Tuning a minibinder against an archaeal nucleotide pyrophosphohydrolase

A tyrosine on a loop marks one end of the binding site on this target, a nucleotide pyrophosphohydrolase from Archaea. From there the site runs along a helical surface, where glutamates mix with nonpolar side chains, to a loop bearing a phenylalanine and an arginine. Every structure and every effect on binding described here comes from computation, and none was measured.

The target sequence is: MEIRDAQRKIEAFCKERTWDEFRPSLVYVHLMEEISEIGEEILFEEGYKKEGAGHERSNPDVSREFAQTFSLLLQLASHFDVDLDDALARELDVMRERFPPERWQ

The starting binder, 74 residues long, is: MTFPEQRVAIQDEWKGLLKSYYQQMIAHYEARKAAGSSERLKELDEREAEIVRKVQEAQREFNRRVAALNAAYQ

Here is the predicted structure of the unmutated complex.
């Protein structure tokens, strides 16, 4: 699936539920909350938290957490009329010029 | 507190704040649906901006605390 196709699917999903009427600020705050969930998973991955040692995972399927975060980012970008496929392609060209791989050898 | 315990505490506090602000934004949105005037909507715009500022402040505080903790163990 291309990023543009994913973005359009999320737009349609939101429109079917009138979620496109939420203001960008609500989408932003929800996105930040979901990012904090990924931060918790990093603590489990890095061993600062262990399941059953006084900690319980709030989301046992990390792929769902990333998908939820990504869908909110797609929704937010649509509020600003940003095509993320185009934006990323252009940013990659900028980054290739600014950070050539030989600097990291 | 140990370094791992401090790192967990910083993360848990940040997560708790963001969950709280998200719940406040949900309640705020219900107030917007019920608003009967443009004056009321302007008041609610200020409340919305305040919640966003609190989220941004929580992010900055989290970043400061993680950086300070890492520096203490470098």
């Amino acid at each position: 699936m291309e990023i543009r196709d994913a973005q359009r699917k999320i737009e349609a999903f939101c429109k079917e539920r009138t979620w496109d009427e939420f203001r960008p600020s609500l989408v932003y705050v929800h996105l930040m909350e979901e990012i904090s969930e990924i931060g918790e998973e990093i603590l489990f991955e890095e061993g600062y938290k262990k399941e059953g040692a006084g900690h319980e995972r709030s989301n046992p399927d990390v792929s769902r957490e990333f998908a939820q975060t990504f869908s909110l980012l797609l929704q937010l970008a649509s509020h600003f009329d940003v095509d993320l496929d185009d934006a990323l392609a252009r940013e990659l060209d900028v980054m290739r010029e600014r950070f050539p791989p030989e600097r990291w050898q | 507190m140990t370094f791992p315990e401090q790192r967990v505490a910083i993360q848990d506090e940040w997560k708790g704040l963001l969950k709280s602000y998200y719940q406040q934004m949900i309640a705020h949105y219900e107030a917007r649906k019920a608003a009967g005037s443009s004056e009321r909507l302007k008041e609610l715009d200020e409340r919305e901006a305040e919640i966003v500022r609190k989220v941004q402040e929580a992010q900055r505080e989290f970043n400061r605390r993680v950086a300070a903790l890492n520096a203490a163990y470098q």

The binder's first helix spans the site, from target Tyr48 to target Arg23, and its second helix adds contacts toward the Arg23 end. All mutations are in the binder. Each mutant is made from the running best, initially the starting design, and compared with it.

1. What does Arg7→Leu do in the first helix? Predicted binding is essentially unchanged, and the starting design stays. Leucine rests against target Leu43 and Tyr48 just as arginine does, which suggests that the hydrocarbon part of the side chain matters more here than the charge.

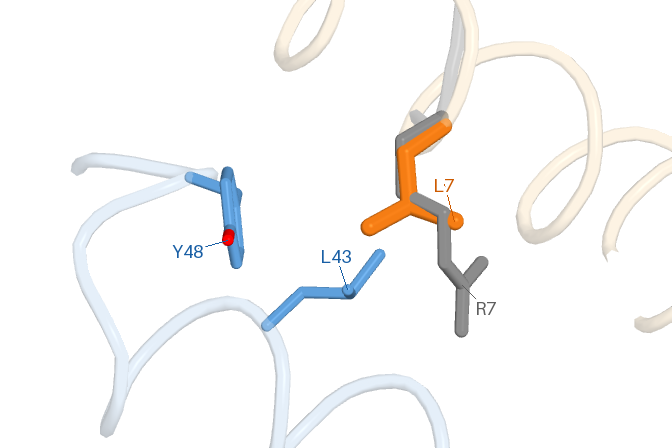
Binder Arg7→Leu beside target Leu43 and Tyr48, with the old side chain gray, the new one orange and target residues blue. Here and below, any dashes link polar atoms that lie close in one sampled model; the text counts only contacts that most of the models share.

2. How does Val8→Lys fare, one residue along? Predicted affinity is lower, so valine stays. Valine lies against target Tyr48 and Lys49. Lysine gives up Tyr48, reaches Leu43 and His55, and brings its positive charge close to Lys49. Both the lost aromatic contact and the repulsion may contribute.

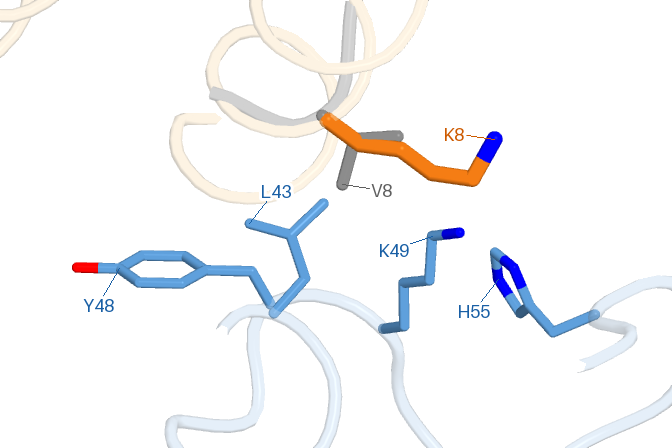
Val8→Lys with target Leu43, Tyr48, Lys49 and His55.

3. What comes of Gln11→Tyr/Met25→Phe, both in the first helix? The mutant is a poorer predicted binder and is dropped. The rings keep the old target partners, Gly39 and Leu43 for position 11 and Ser25, Leu26 and Val29 for position 25. Elsewhere, binder Arg7 gains a hydrogen bond to target Tyr48, while binder Lys19 loses its salt bridge to Glu37. This pair alone cannot show which mutation is responsible.

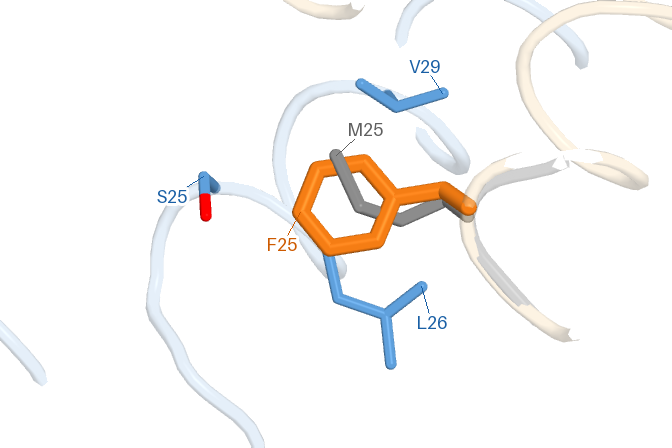
Met25→Phe with target Ser25, Leu26 and Val29.

4. What about Val8→Tyr/Gln11→Asn? The modelled interaction gets weaker, and neither mutation is kept. Tyr8 hydrogen-bonds to target His55 but leaves Tyr48, and the shorter Asn11 holds target Leu43 but not Gly39. The salt bridge from binder Asp12 to target Lys49 also goes. Both replacements of Val8 thus forfeit Tyr48, although here the accompanying mutation could share the blame.

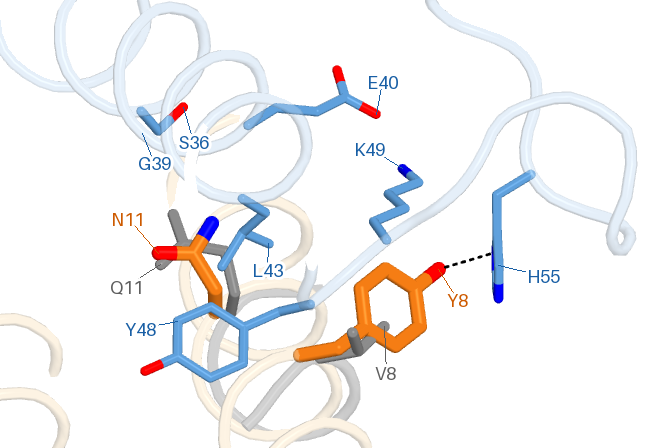
Val8→Tyr/Gln11→Asn among target residues including Gly39, Leu43, Tyr48, Lys49 and His55.

5. How does Lys15→Ile affect the middle of the first helix? It is computed to be unfavorable, so lysine remains. Lysine forms salt bridges with target Glu37 and Glu40 and a hydrogen bond with Ser58. Isoleucine preserves the packing against Ser36 and Glu40 but none of those polar links. This acidic patch appears to want a positive partner.

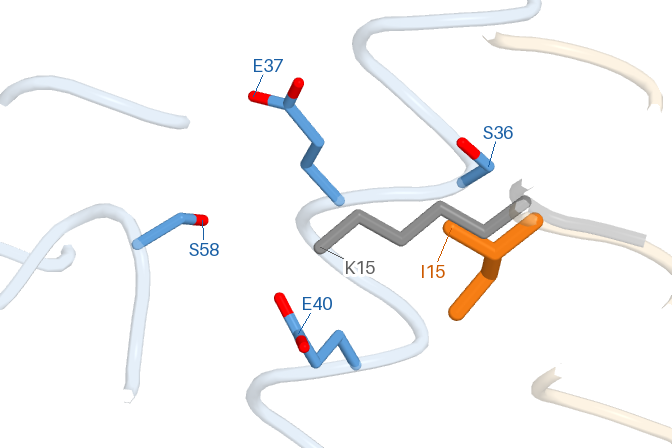
Lys15→Ile with target Ser36, Glu37, Glu40 and Ser58.

6. What happens with Tyr22→His/Glu48→Asp, one in each helix? Predicted binding is reduced, and the pair is discarded. Tyr22 touches target Val29, His30 and Glu33 and hydrogen-bonds to His30, whereas histidine only leans on His30. Binder Glu48 has a salt bridge to target Arg23 and a hydrogen bond to Ser25, while aspartate scarcely reaches Arg23. Both replacements seem too short, though their costs cannot be separated.

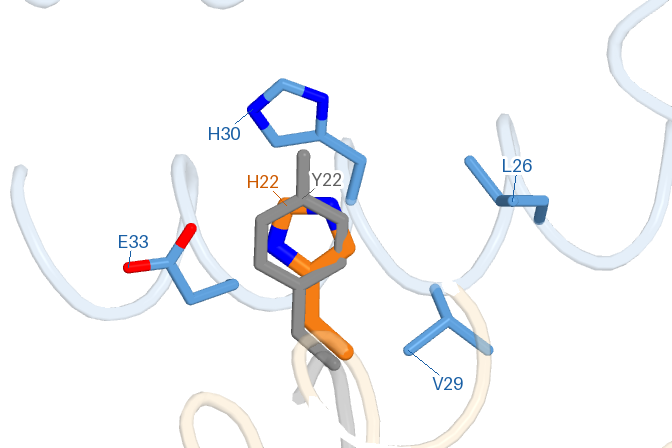
Tyr22→His with target Leu26, Val29, His30 and Glu33.

7. What is the effect of Ile26→Pro in the first helix? Predicted affinity is far lower, and isoleucine stays. Isoleucine only grazes target Leu26, yet the proline mutant cannot be placed reliably on the target. Proline lacks the backbone amide hydrogen that helical hydrogen bonding needs, so it probably disturbs the helix that carries most of the interface.

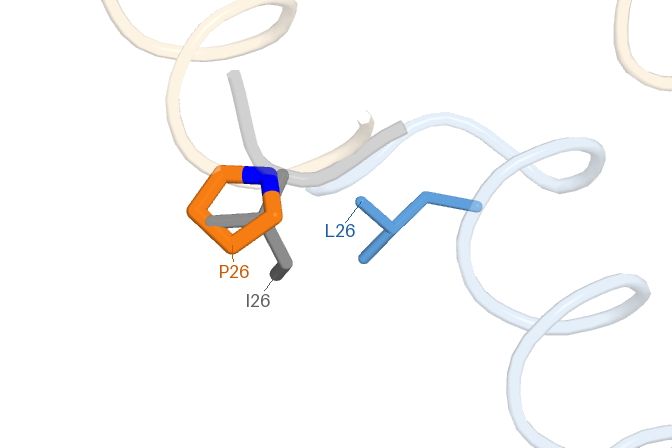
Ile26→Pro laid onto the earlier design's pose, beside target Leu26.

8. How does Gln11→Arg compare with the running best? It is a poorer predicted binder and is set aside. Arginine retains target Leu43 but loses Gly39. Nearby, binder Arg7 trades Leu43 for polar links to target Glu46 and Tyr48, and binder Lys19 loses its salt bridge to Glu37. The long side chain may fit poorly over the glycine.

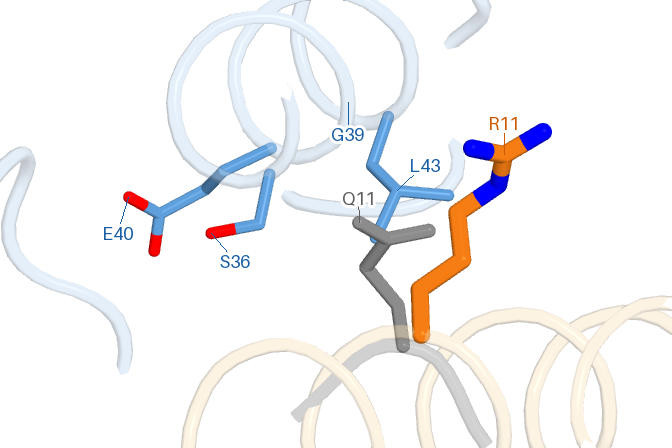
Gln11→Arg with target Ser36, Gly39, Glu40 and Leu43.

9. What does Gln11→His do at the same position? The modelled interaction gets stronger, and this mutant becomes the running best. Histidine keeps glutamine's contacts with target Gly39 and Leu43, adds packing against Glu40, and hydrogen-bonds to the backbone of Ser36 and Glu40. Having no side chain, glycine leaves the nearby backbone accessible, and a compact polar ring seems well suited to that opening.

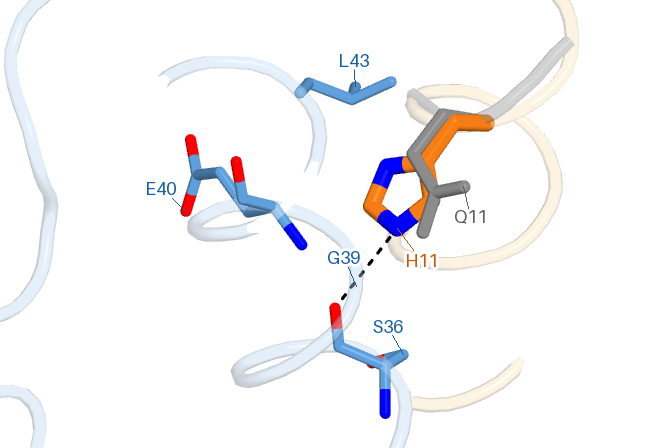
Gln11→His with target Ser36, Gly39, Glu40 and Leu43.

10. What follows from Pro4→Lys, near the start of the first helix? Predicted affinity is about the same, so proline is retained. Both residues lie against target Tyr48. Lysine adds a hydrogen bond to the backbone of target Gly47, while binder Lys19 loses its salt bridge to Glu37. These changes may offset each other, or both may be minor.

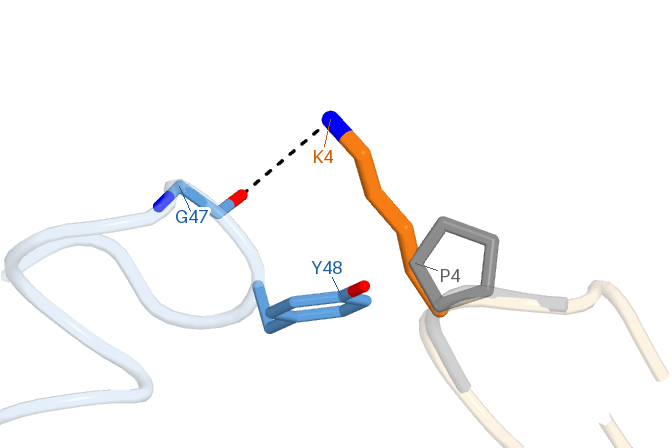
Pro4→Lys with target Gly47 and Tyr48.

11. How does His28→Asn fare, late in the first helix? Predicted binding is improved, and Asn28 joins His11 in the running best. Neither residue at position 28 makes a lasting contact with the target. Binder Ile26 now settles against target Leu26, and binder Tyr22 loses touch with Val29. A small shift of the helix is possible, but the contacts do not clearly explain the gain.

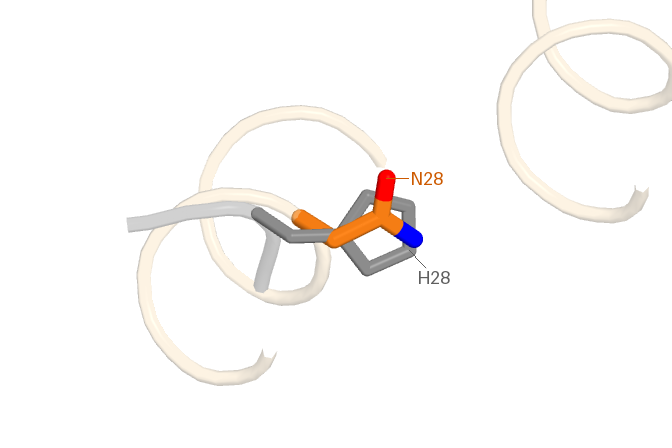
His28→Asn, with no target residue close enough to be drawn.

12. What about Phe3→Tyr, at the beginning of the first helix? Predicted binding is effectively unchanged, and phenylalanine stays. Either ring sits against target Tyr48, and the added hydroxyl finds no new partner.

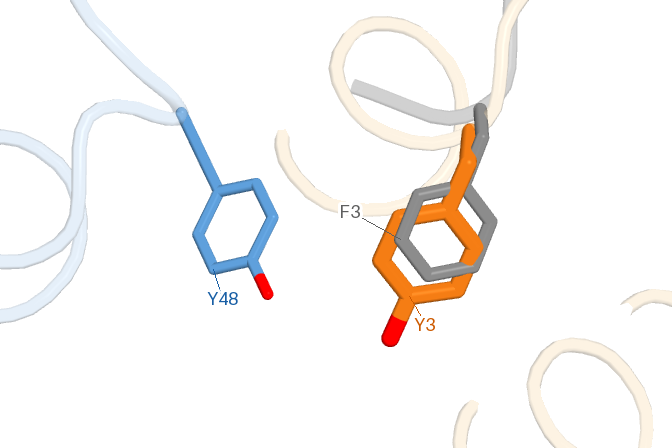
Phe3→Tyr with target Tyr48.

13. What does Tyr29→Trp do toward the other end of that helix? The mutation is computed to be roughly neutral and is not carried forward. Tryptophan covers target Phe22 and Leu26, as tyrosine does, so extra ring area apparently adds little on this nonpolar patch.

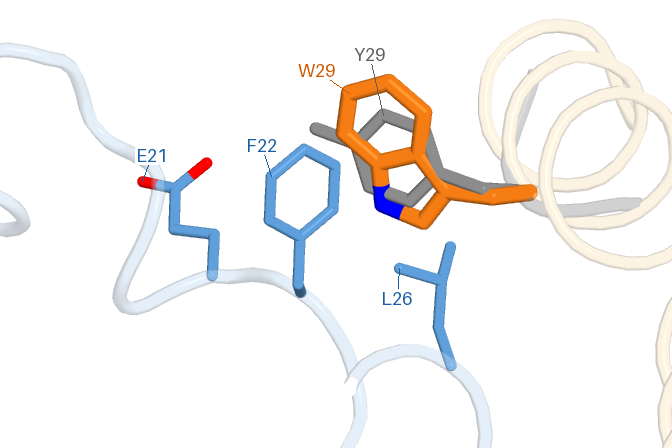
Tyr29→Trp with target Glu21, Phe22 and Leu26.

14. What comes of Val52→Met in the second helix? The modelled interaction is about as strong as before, and valine remains. In the running best, valine only brushes target Ser25 and Tyr28. The longer methionine makes fuller contact with both, but binder Val55 parts from target Met32, so packing may simply be redistributed.

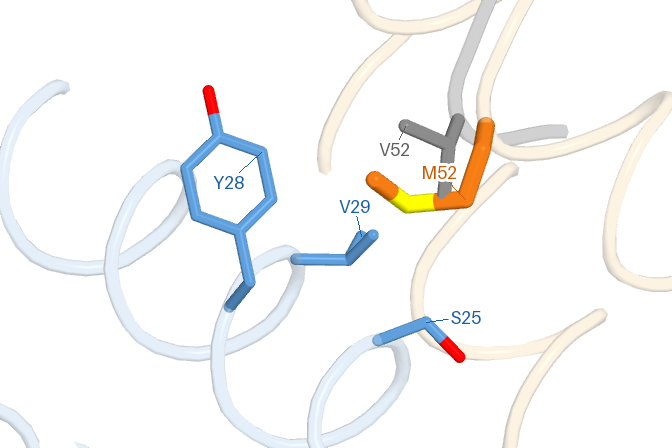
Val52→Met with target Ser25, Tyr28 and Val29.

15. How does Asp45→Trp fare in the same helix? Predicted affinity is lower, so aspartate stays. Its carboxylate forms a salt bridge with target Arg23, which tryptophan hardly contacts. The likely cost is the loss of that charge pairing, with no packing from the ring to replace it.

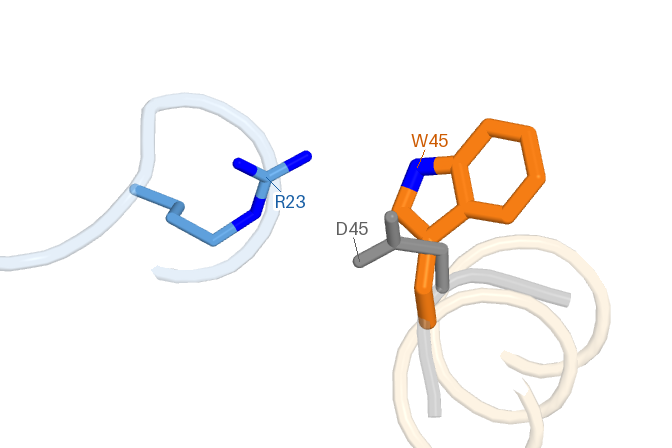
Asp45→Trp with target Arg23.

16. What happens with Pro4→Met, back in the first helix? Predicted binding stays about level, and the running best stands. Methionine meets target Tyr48 just as proline does. Taken with the lysine mutant, this suggests that position 4 accepts quite different side chains that reach the tyrosine.

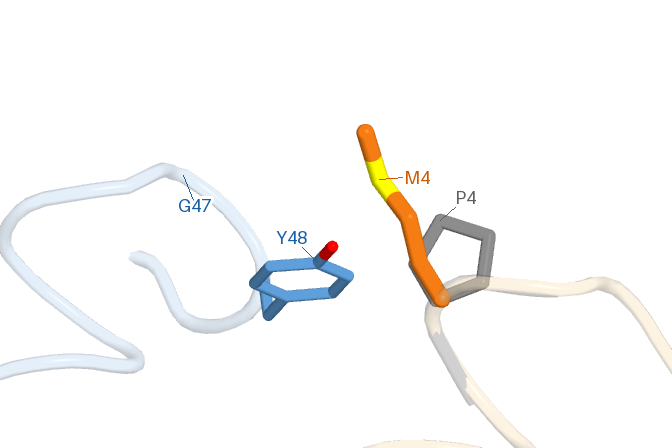
Pro4→Met with target Gly47 and Tyr48.

17. What is the effect of Tyr29→His/Gln56→Glu, one in each helix? The mutant is a better predicted binder and becomes the running best. His29 keeps tyrosine's contacts with target Phe22 and Leu26. Gln56 just skims target Tyr28, and Glu56 has no stable partner on the target. Elsewhere, binder His11 gains contact with target Ser36 and binder Lys19 forms a salt bridge with Glu33, while binder Val55 leaves Met32. The benefit may be indirect and cannot be assigned to either mutation alone.

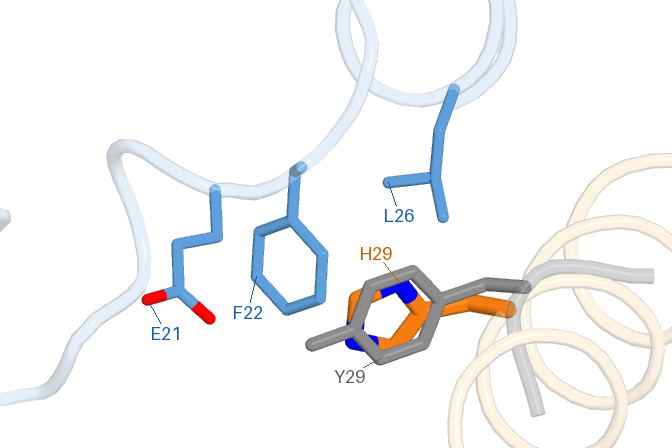
Tyr29→His with target Glu21, Phe22 and Leu26.

18. What does Met25→Phe do by itself in the first helix? The modelled interaction gets much weaker, and methionine is kept. Phenylalanine touches the same target residues, Ser25, Leu26 and Val29. Binder Tyr22 regains target Val29, and binder Lys15 loses packing against Glu37, changes that hardly explain so large a drop. A rigid ring may fit badly where flexible methionine can adapt, which would also agree with mutant 3.

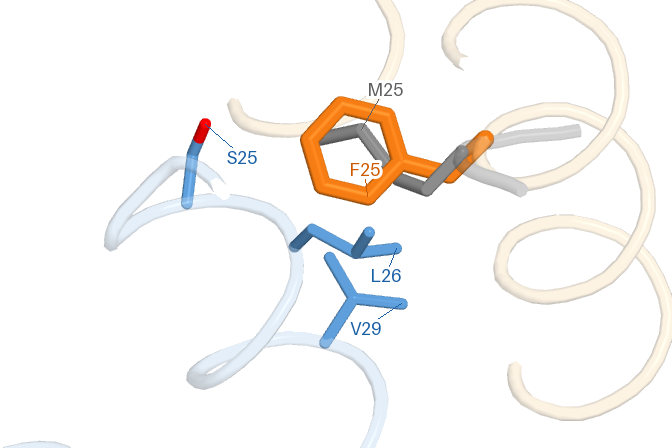
Met25→Phe beside target Ser25, Leu26 and Val29.

The best design overall is mutant 17, which carries Gln11→His/His28→Asn/Tyr29→His/Gln56→Glu. Its predicted affinity is far higher than that of the starting design, and its interface is modelled with confidence.

Its sequence is: MTFPEQRVAIHDEWKGLLKSYYQQMIANHEARKAAGSSERLKELDEREAEIVRKVEEAQREFNRRVAALNAAYQ

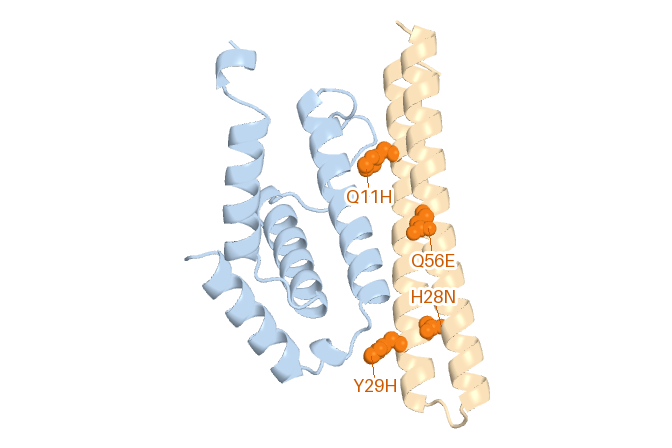
The whole final complex, with the target pale blue, the binder pale orange and the side chains that differ from the start as orange spheres.

What does this target want from a binder? The predictions favor an unbroken helix whose chemistry follows the site. At target Tyr48, binder Phe3, Pro4, Arg7 and Val8 supply the packing. Positions 3, 4 and 7 tolerate the replacements tried, while valine remains the preferred residue at 8. In the middle, the predictions favor histidine at 11, reaching the backbone around target Gly39, and lysine at 15, facing target Glu37 and Glu40. Binder Asp12 and Lys19 add salt bridges and Trp14 and Leu18 add packing, though none of these is tested by mutation.

Toward the other end, the favored design has flexible Met25 against target Ser25, Leu26 and Val29, Tyr22 hydrogen-bonded to target His30, and a ring at 29, which need not be large, over target Phe22. Acidic residues at binder positions 45 and 48 appear to suit target Arg23, although only Glu48 shows that salt bridge in the final model. Asparagine at 28 is favored without steady contact with the target. The predictions argue against proline in the body of the first helix, phenylalanine at 25, arginine at 11, lysine at 8 beside target Lys49, and trading a salt bridge for a hydrophobic side chain.